The starting design is a 74-residue minibinder against a RusA-like Holliday junction resolvase. All structures and effects on binding described here are computed predictions, not laboratory measurements.

Target sequence: MNKPMTIMLPIVPPTKTHQNKKIVHIGEHAKLADTKELKLVISDYLTLLKPYQPARPLTGPVSLKLAFVWPYRKSEPKKKRIGLIPKTTKPDWDNLAKTLQDVMTRLRFWEDDAQVYSASVDKWWGEEPQITITVQEGSEP

Starting binder: MSIEYGQKGYKEVELSEEQEEKIAKKAREAKKKKKKLNVQIVYNIIKSVVPEELSKEEAMAAYKRVYRKYFLGR

In silico complex, binder last:
Amino acid sequence: MNKPMTIMLPIVPPTKTHQNKKIVHIGEHAKLADTKELKLVISDYLTLLKPYQPARPLTGPVSLKLAFVWPYRKSEPKKKRIGLIPKTTKPDWDNLAKTLQDVMTRLRFWEDDAQVYSASVDKWWGEEPQITITVQEGSEP
Amino acid sequence: MSIEYGQKGYKEVELSEEQEEKIAKKAREAKKKKKKLNVQIVYNIIKSVVPEELSKEEAMAAYKRVYRKYFLGR
Repeated sequence: MNKPMTIMLPIVPPTKTHQNKKIVHIGEHAKLADTKELKLVISDYLTLLKPYQPARPLTGPVSLKLAFVWPYRKSEPKKKRIGLIPKTTKPDWDNLAKTLQDVMTRLRFWEDDAQVYSASVDKWWGEEPQITITVQEGSEP
Repeated sequence: MSIEYGQKGYKEVELSEEQEEKIAKKAREAKKKKKKLNVQIVYNIIKSVVPEELSKEEAMAAYKRVYRKYFLGR
């Protein structure tokens, strides 16, 4: 079993995802385009993740663990601000994962995102906003 | 087998303990004002404390060390 690599991004998770693409018309076709806000999210992820690029892309099975932590809501009673509280509002976990995975693919963490055979994605409210990414190359059965 | 890093175009900037504390204080103040700490806000905080010219990548790496030490207790 390979030792996992854990990356921590010390920012408030962005809420714009691929679901926030706008529809534009190019001739008679409708296509999706990134909004200005999504482009900024992608740029920030590129900046944050570039120092962690592997020397060579992973070529085997990839397991991902993603944890997104937002600051506690104002409505959260002070006594209940302990640890991580499930975030049950948008953005959706799959859209968050897709945006981040696409950026990591662009940065050549792996050759193709199809190599990601297992993923977990948590959304939390918490004291210390951050994104945690754990990347592990899986074992063969 | 461990994942190998490529470290390209980036230099680790040393911070004095005083600089680290100022950065942490400014980050806490920004959090209290409900600013969504993103790369640009963190970069501005780092620039206000560190006299050297830094790329955004270098600033975020320095901030990550401050964040781990002062917010995560490592």

The binder's third helix supplies much of the interface. Its Glu57, Met60 and Lys64 meet a target helix at Thr47, Leu48 and Tyr52, its Tyr63 and Tyr67 rest on target Pro10, and its Phe71 and Leu72 lie against target Glu128. Binder Val39 sits on target Asp44 and Leu48, and binder Lys31 forms a salt bridge with target Glu128. Binder loops add backbone hydrogen bonds to target Val12, Gln53 and Ala55.

## Variant 1

If the binder is mutated by Met1→Gln/Tyr67→Gln, it is predicted to bind much less strongly. Originally, Met1 only grazes target Asn2 and Lys3, while Tyr67 covers target Met8 and Pro10 and hydrogen-bonds to the Pro129 backbone. The variant cannot be placed reliably. Losing the aromatic ring is a plausible cause, but neither mutation is tested alone.

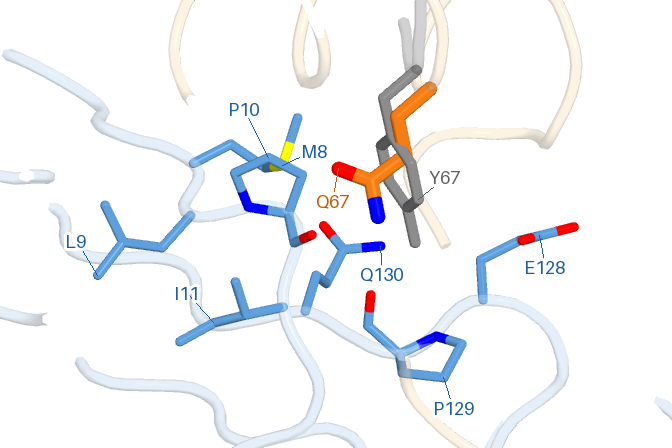
Tyr67→Gln overlaid on the parent pose near target Met8, Pro10 and Pro129, with the old side chain gray, the new one orange and target residues blue. Each close-up shows one of several predicted models, with close polar atoms joined by dashes; a bond that most other predictions lack is treated as absent in the text.

## Variant 2

Glu4→Leu gives what is expected to be a far poorer binder than the parent sequence, with no dependable pose. Glu4 pairs with target Ala55 through a backbone hydrogen bond. Leucine could make that bond too, so the contacts do not explain the loss.

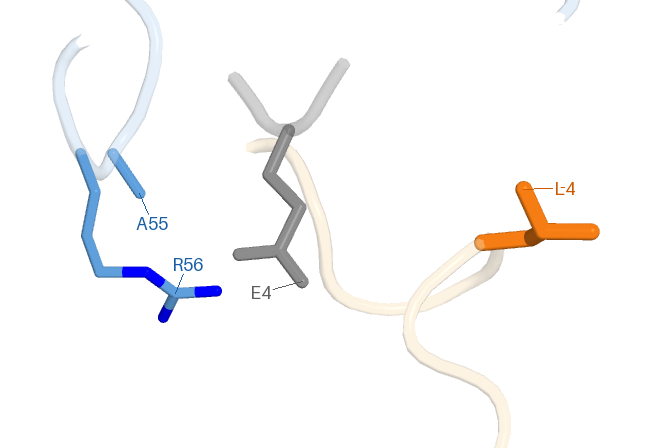
Glu4→Leu overlaid on the parent pose, beside target Ala55 and Arg56.

## Variant 3

With Leu72→Phe, predicted binding deteriorates relative to the parent sequence. Leucine lies against target Glu128, whereas phenylalanine meets target Gln130. The larger, flat ring may fit the original spot less well.

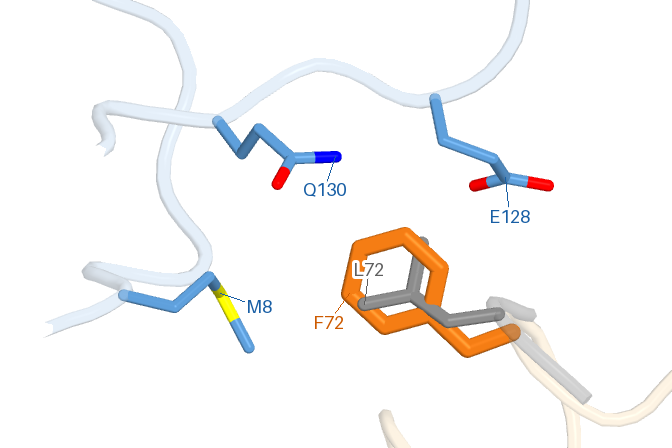
Leu72→Phe with target Met8, Glu128 and Gln130.

## Variant 4

Carrying Glu57→Asn, the binder forms a modelled interaction far weaker than that of the parent sequence. Glu57 leans on target Thr47, and the variant has no clear placement. The shorter, neutral asparagine may lack the reach or charge that suits this site.

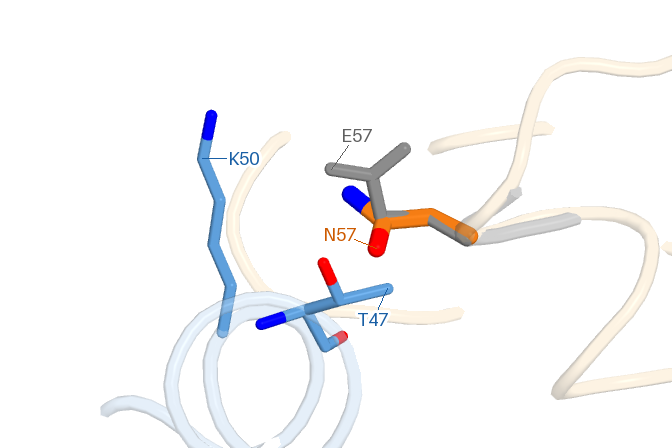
Glu57→Asn overlaid on the parent pose, beside target Thr47 and Lys50.

## Variant 5

In this binder, Phe71→Glu sharply reduces predicted binding. The ring originally rests against target Glu128, and no reliable pose emerges without it. Glutamate probably both sacrifices that packing and brings two negative charges together.

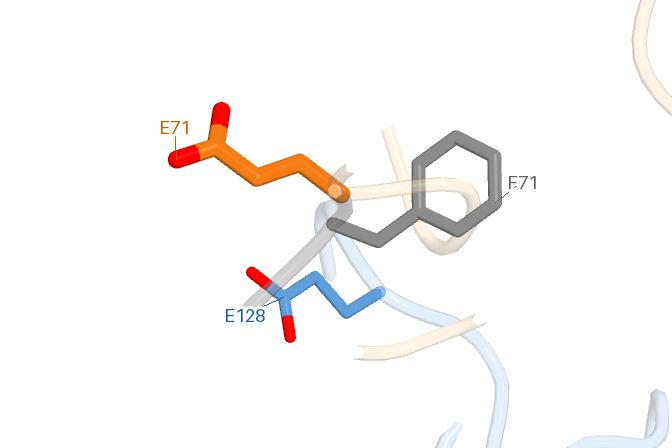
Phe71→Glu with target Glu128.

## Variant 6

If the binder takes Ala61→Leu, it is expected to bind much more strongly. Alanine makes no consistent contact, but leucine reaches target Pro51 and Tyr52, and binder Glu57 gains contact with that same proline. The longer nonpolar side chain seems to fill unused space against the two rings. This variant becomes the parent sequence.

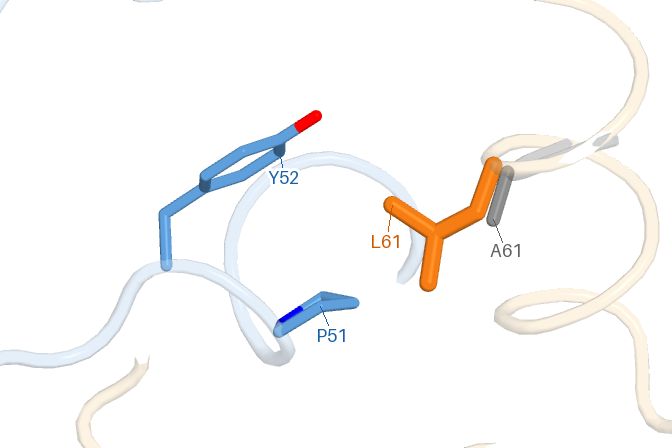
Ala61→Leu with target Pro51 and Tyr52.

## Variant 7

Tyr10→His/Glu57→Lys is predicted to make a far poorer binder than the parent sequence. Both original residues touch target Pro51, Glu57 also meets target Thr47, and the variant's pose is uncertain. A cost from reversing the charge at position 57 would fit variant 4, but the histidine may contribute too.

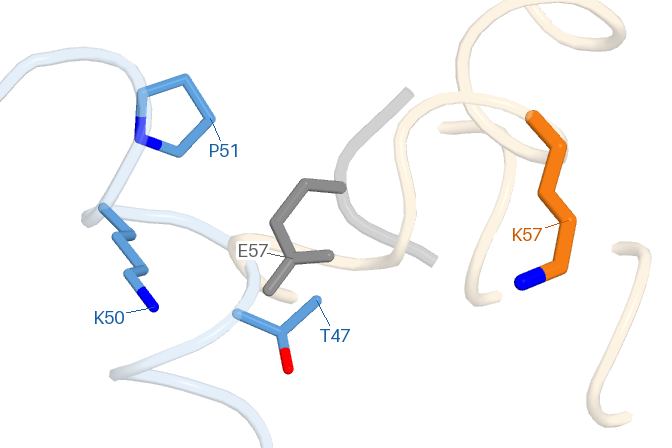
Glu57→Lys overlaid on the parent pose, beside target Thr47, Lys50 and Pro51.

## Variant 8

With Ile3→Glu, computed binding stays essentially unchanged. Neither side chain keeps a steady hold on the target, which may be why the added charge is tolerated.

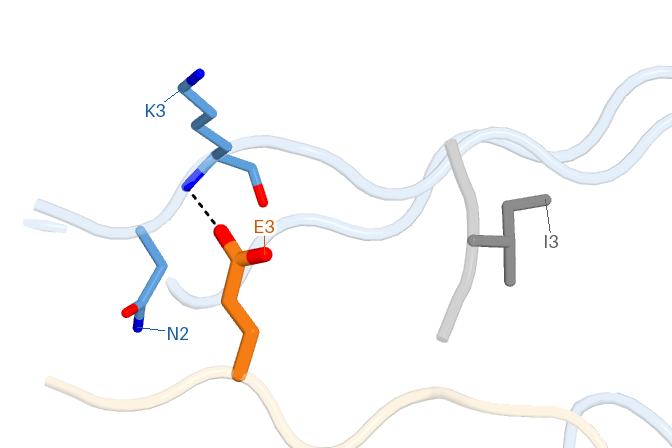
Ile3→Glu near target Asn2 and Lys3, with the parent overlaid on the new pose.

## Variant 9

Carrying Leu37→Val/Lys64→Phe, the binder forms a far weaker predicted interaction than the parent sequence does. Position 37 keeps its backbone hydrogen bond with target Val12. Position 64 trades contact with target Met8 and a hydrogen bond to Tyr52 for packing against target Leu9, Pro10, Leu48 and Tyr52.

Further along, binder Tyr67 switches its hydrogen bond from the target's Pro129 backbone to Glu128, and binder Phe71 and Leu72 lose contact with that glutamate. The bulky new ring may displace the end of the helix, although the two mutations are not separated.

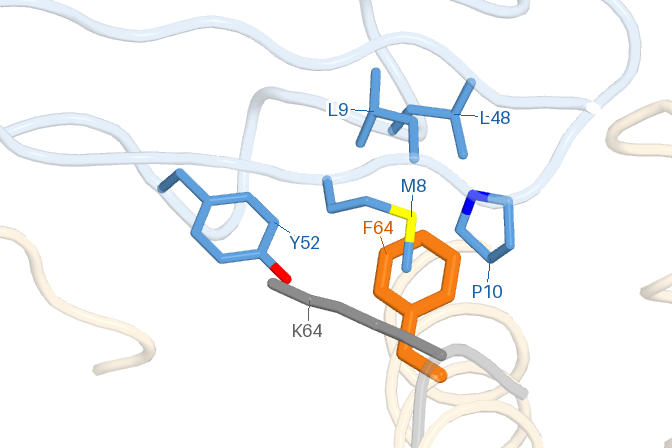
Lys64→Phe with target Met8, Leu9, Pro10, Leu48 and Tyr52.

## Variant 10

In this binder, Gly6→Asp does not appreciably alter modelled binding. Position 6 loses its backbone hydrogen bond with target Gln53, while binder Lys8 gains bonds to the backbone of target Pro51 and Gln53, possibly compensating.

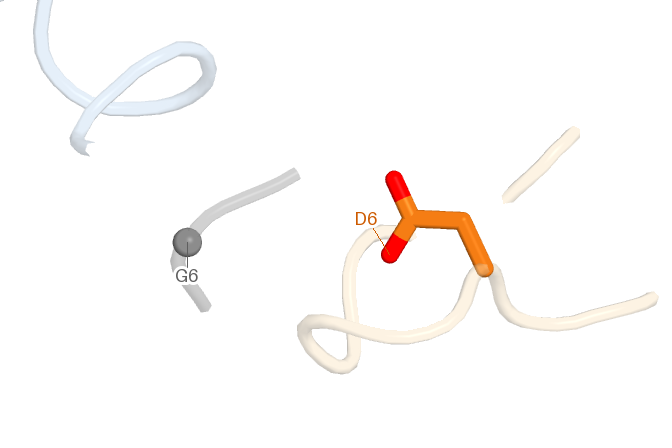
Gly6→Asp, with the parent overlaid on the new pose.

## Variant 11

If the binder is mutated by Ile3→Glu/Met60→Asn, it is predicted to bind much less strongly, and it finds no convincing pose. Ile3 has no steady contact, and Ile3→Glu alone is neutral, which points to position 60. Met60 lies against target Leu48, a nonpolar partner that a short, polar asparagine probably serves poorly.

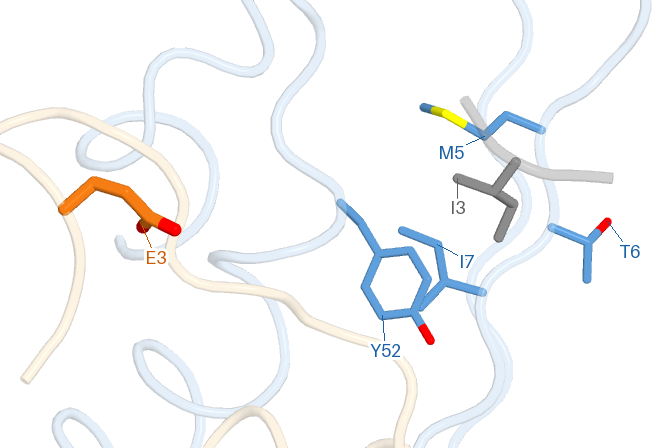
Ile3→Glu overlaid on the parent pose, near target Met5, Thr6, Ile7 and Tyr52.

## Variant 12

Gln7→Asp leaves the binder on par with the parent sequence in predicted strength. Neither residue engages the target consistently. Binder Ile3, Tyr5 and Lys8 pick up contacts with target Pro54, Tyr52 and Gln53 respectively, without evident benefit.

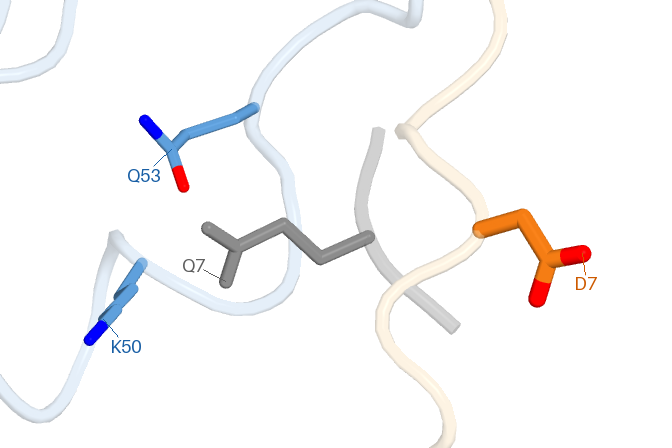
Gln7→Asp with target Lys50 and Gln53.

## Variant 13

With Ile3→Arg, expected binding remains about the same. Arginine, like isoleucine, makes no lasting contact here, so the position appears to accept either charge. The parent sequence still carries only Ala61→Leu.

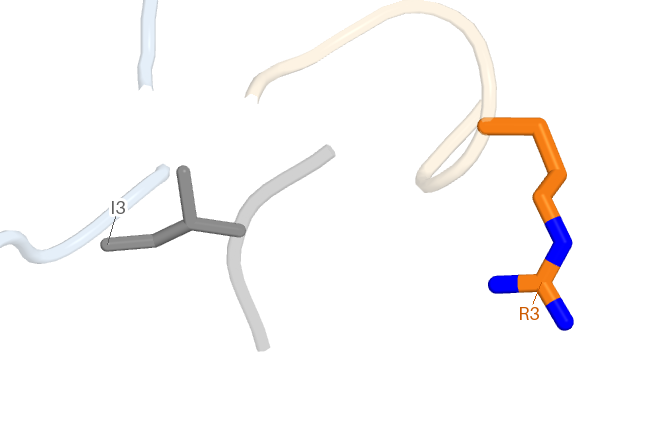
Ile3→Arg, with the parent overlaid on the new pose.

## Variant 14

Carrying Lys31→Leu/Arg68→Gln, the binder forms a stronger predicted interaction than the parent sequence does. Lys31 makes salt bridges to target Glu127 and Glu128 and a hydrogen bond to the Glu127 backbone, whereas Leu31 settles against target Pro129. Position 68 only brushes target Met8, before and after.

Binder Arg28 now pairs with target Glu128, and binder Lys35 and Tyr67 gain hydrogen bonds to the backbone of target Tyr72 and Glu128 respectively. The benefit may come from adding nonpolar packing while retaining a salt bridge, but neither mutation can be credited alone. Both join the parent sequence.

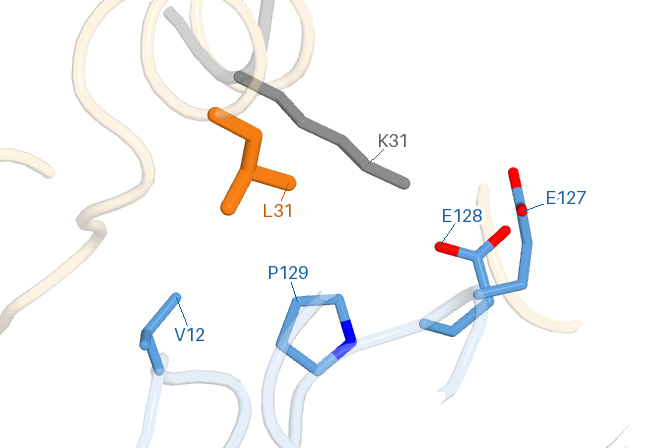
Lys31→Leu with target Val12, Glu127, Glu128 and Pro129.

## Variant 15

In this binder, Val39→Leu makes little difference to computed binding. Leucine still touches target Asp44 and Thr47, but loses valine's contact with Leu48 and its backbone hydrogen bond to Asp44. Binder Met60 gains target Pro10, binder Ile3 leaves target Met5, and binder Lys35 nears the like-charged target Arg81. These shifts seem to balance.

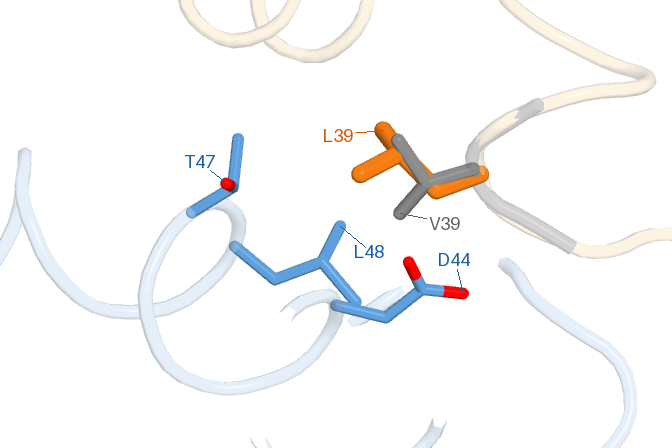
Val39→Leu with target Asp44, Thr47 and Leu48.

## Variant 16

If the current parent sequence takes Glu4→Leu, it is predicted to bind about as strongly. Both residues merely skim target Gln53 and Ala55. The same mutation is very costly in variant 2, so the interface may now depend less on this loop.

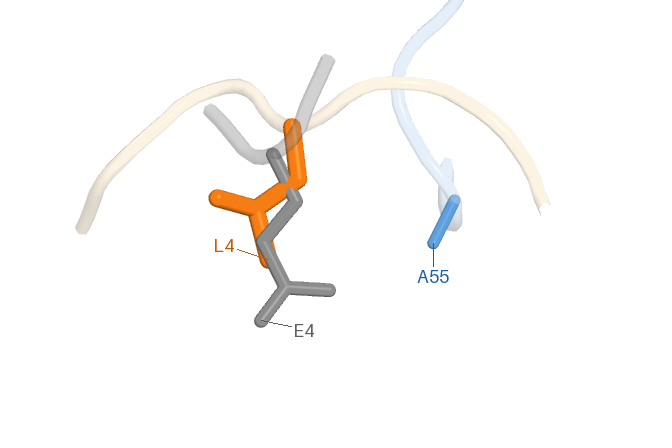
Glu4→Leu with target Ala55.

## Variant 17

Lys64→Ala gives a binder expected to be on par with the parent sequence. Alanine touches target Pro10, giving up lysine's contact with target Met8 and hydrogen bond to Tyr52. Binder Tyr67 also loses its bond to the target's Glu128 backbone. Binder Gln68 and Leu72 close onto target Met8, perhaps making up the difference.

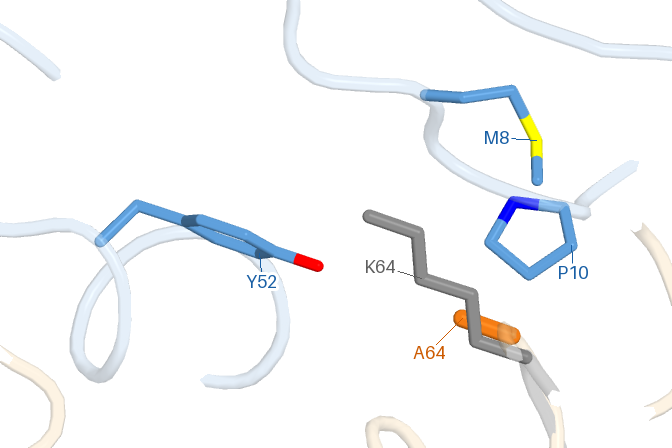
Lys64→Ala with target Met8, Pro10 and Tyr52.

## Variant 18

With Glu4→Phe, modelled binding holds roughly steady. Glutamate's faint contacts with target Gln53, Pro54 and Ala55 give way to faint ones with target Met5 and Tyr52, and binder Ile3 loses that methionine. The ring apparently finds no snug site.

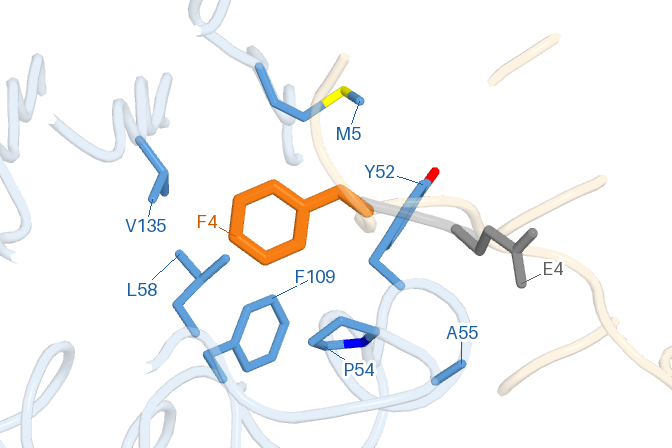
Glu4→Phe with target residues including Met5, Tyr52, Pro54 and Ala55.

## The final design

The best design overall is variant 14, which differs from the start by Lys31→Leu/Ala61→Leu/Arg68→Gln. It is predicted to bind far more strongly than the starting design, and its interface is confidently modelled.

Final binder: MSIEYGQKGYKEVELSEEQEEKIAKKAREALKKKKKLNVQIVYNIIKSVVPEELSKEEAMLAYKRVYQKYFLGR

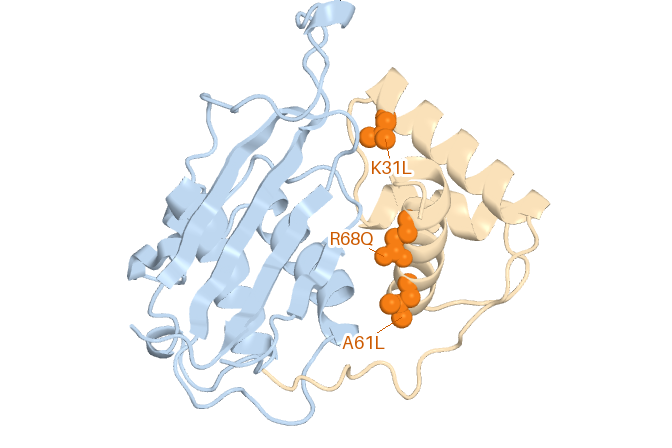
The final complex, with the target pale blue, the binder pale orange and the side chains that differ from the start as orange spheres.

## What this target wants

The predictions favor a binder helix that lays nonpolar side chains across the target. The clearest gain comes from leucine at binder position 61 against target Pro51, next to binder Met60 on target Leu48. Aromatic residues continue the surface, with binder Tyr63 and Tyr67 on target Pro10 and binder Phe71 on target Glu128. Glutamate is preferred to asparagine at binder position 57, and leucine to phenylalanine at 72.

Around this helix, the favored design pairs the backbone of binder Leu37 with target Val12 and accepts valine or leucine at binder position 39. It also sets binder Leu31 on target Pro129 while binder Arg28 answers the charge of target Glu128, though Leu31 is supported only together with Gln68.

The predictions argue against short polar or acidic replacements at binder positions 60 and 71. On the weaker evidence of paired mutations, they also disfavor glutamine at 67, lysine at 57 and a bulky ring at 64, where alanine suffices. Binder positions 3, 4, 6 and 7 tolerate the single mutations tried in the improved parent sequences but offer no predicted gain, and position 4 shows that such tolerance may not extend to a design with weaker modelled binding.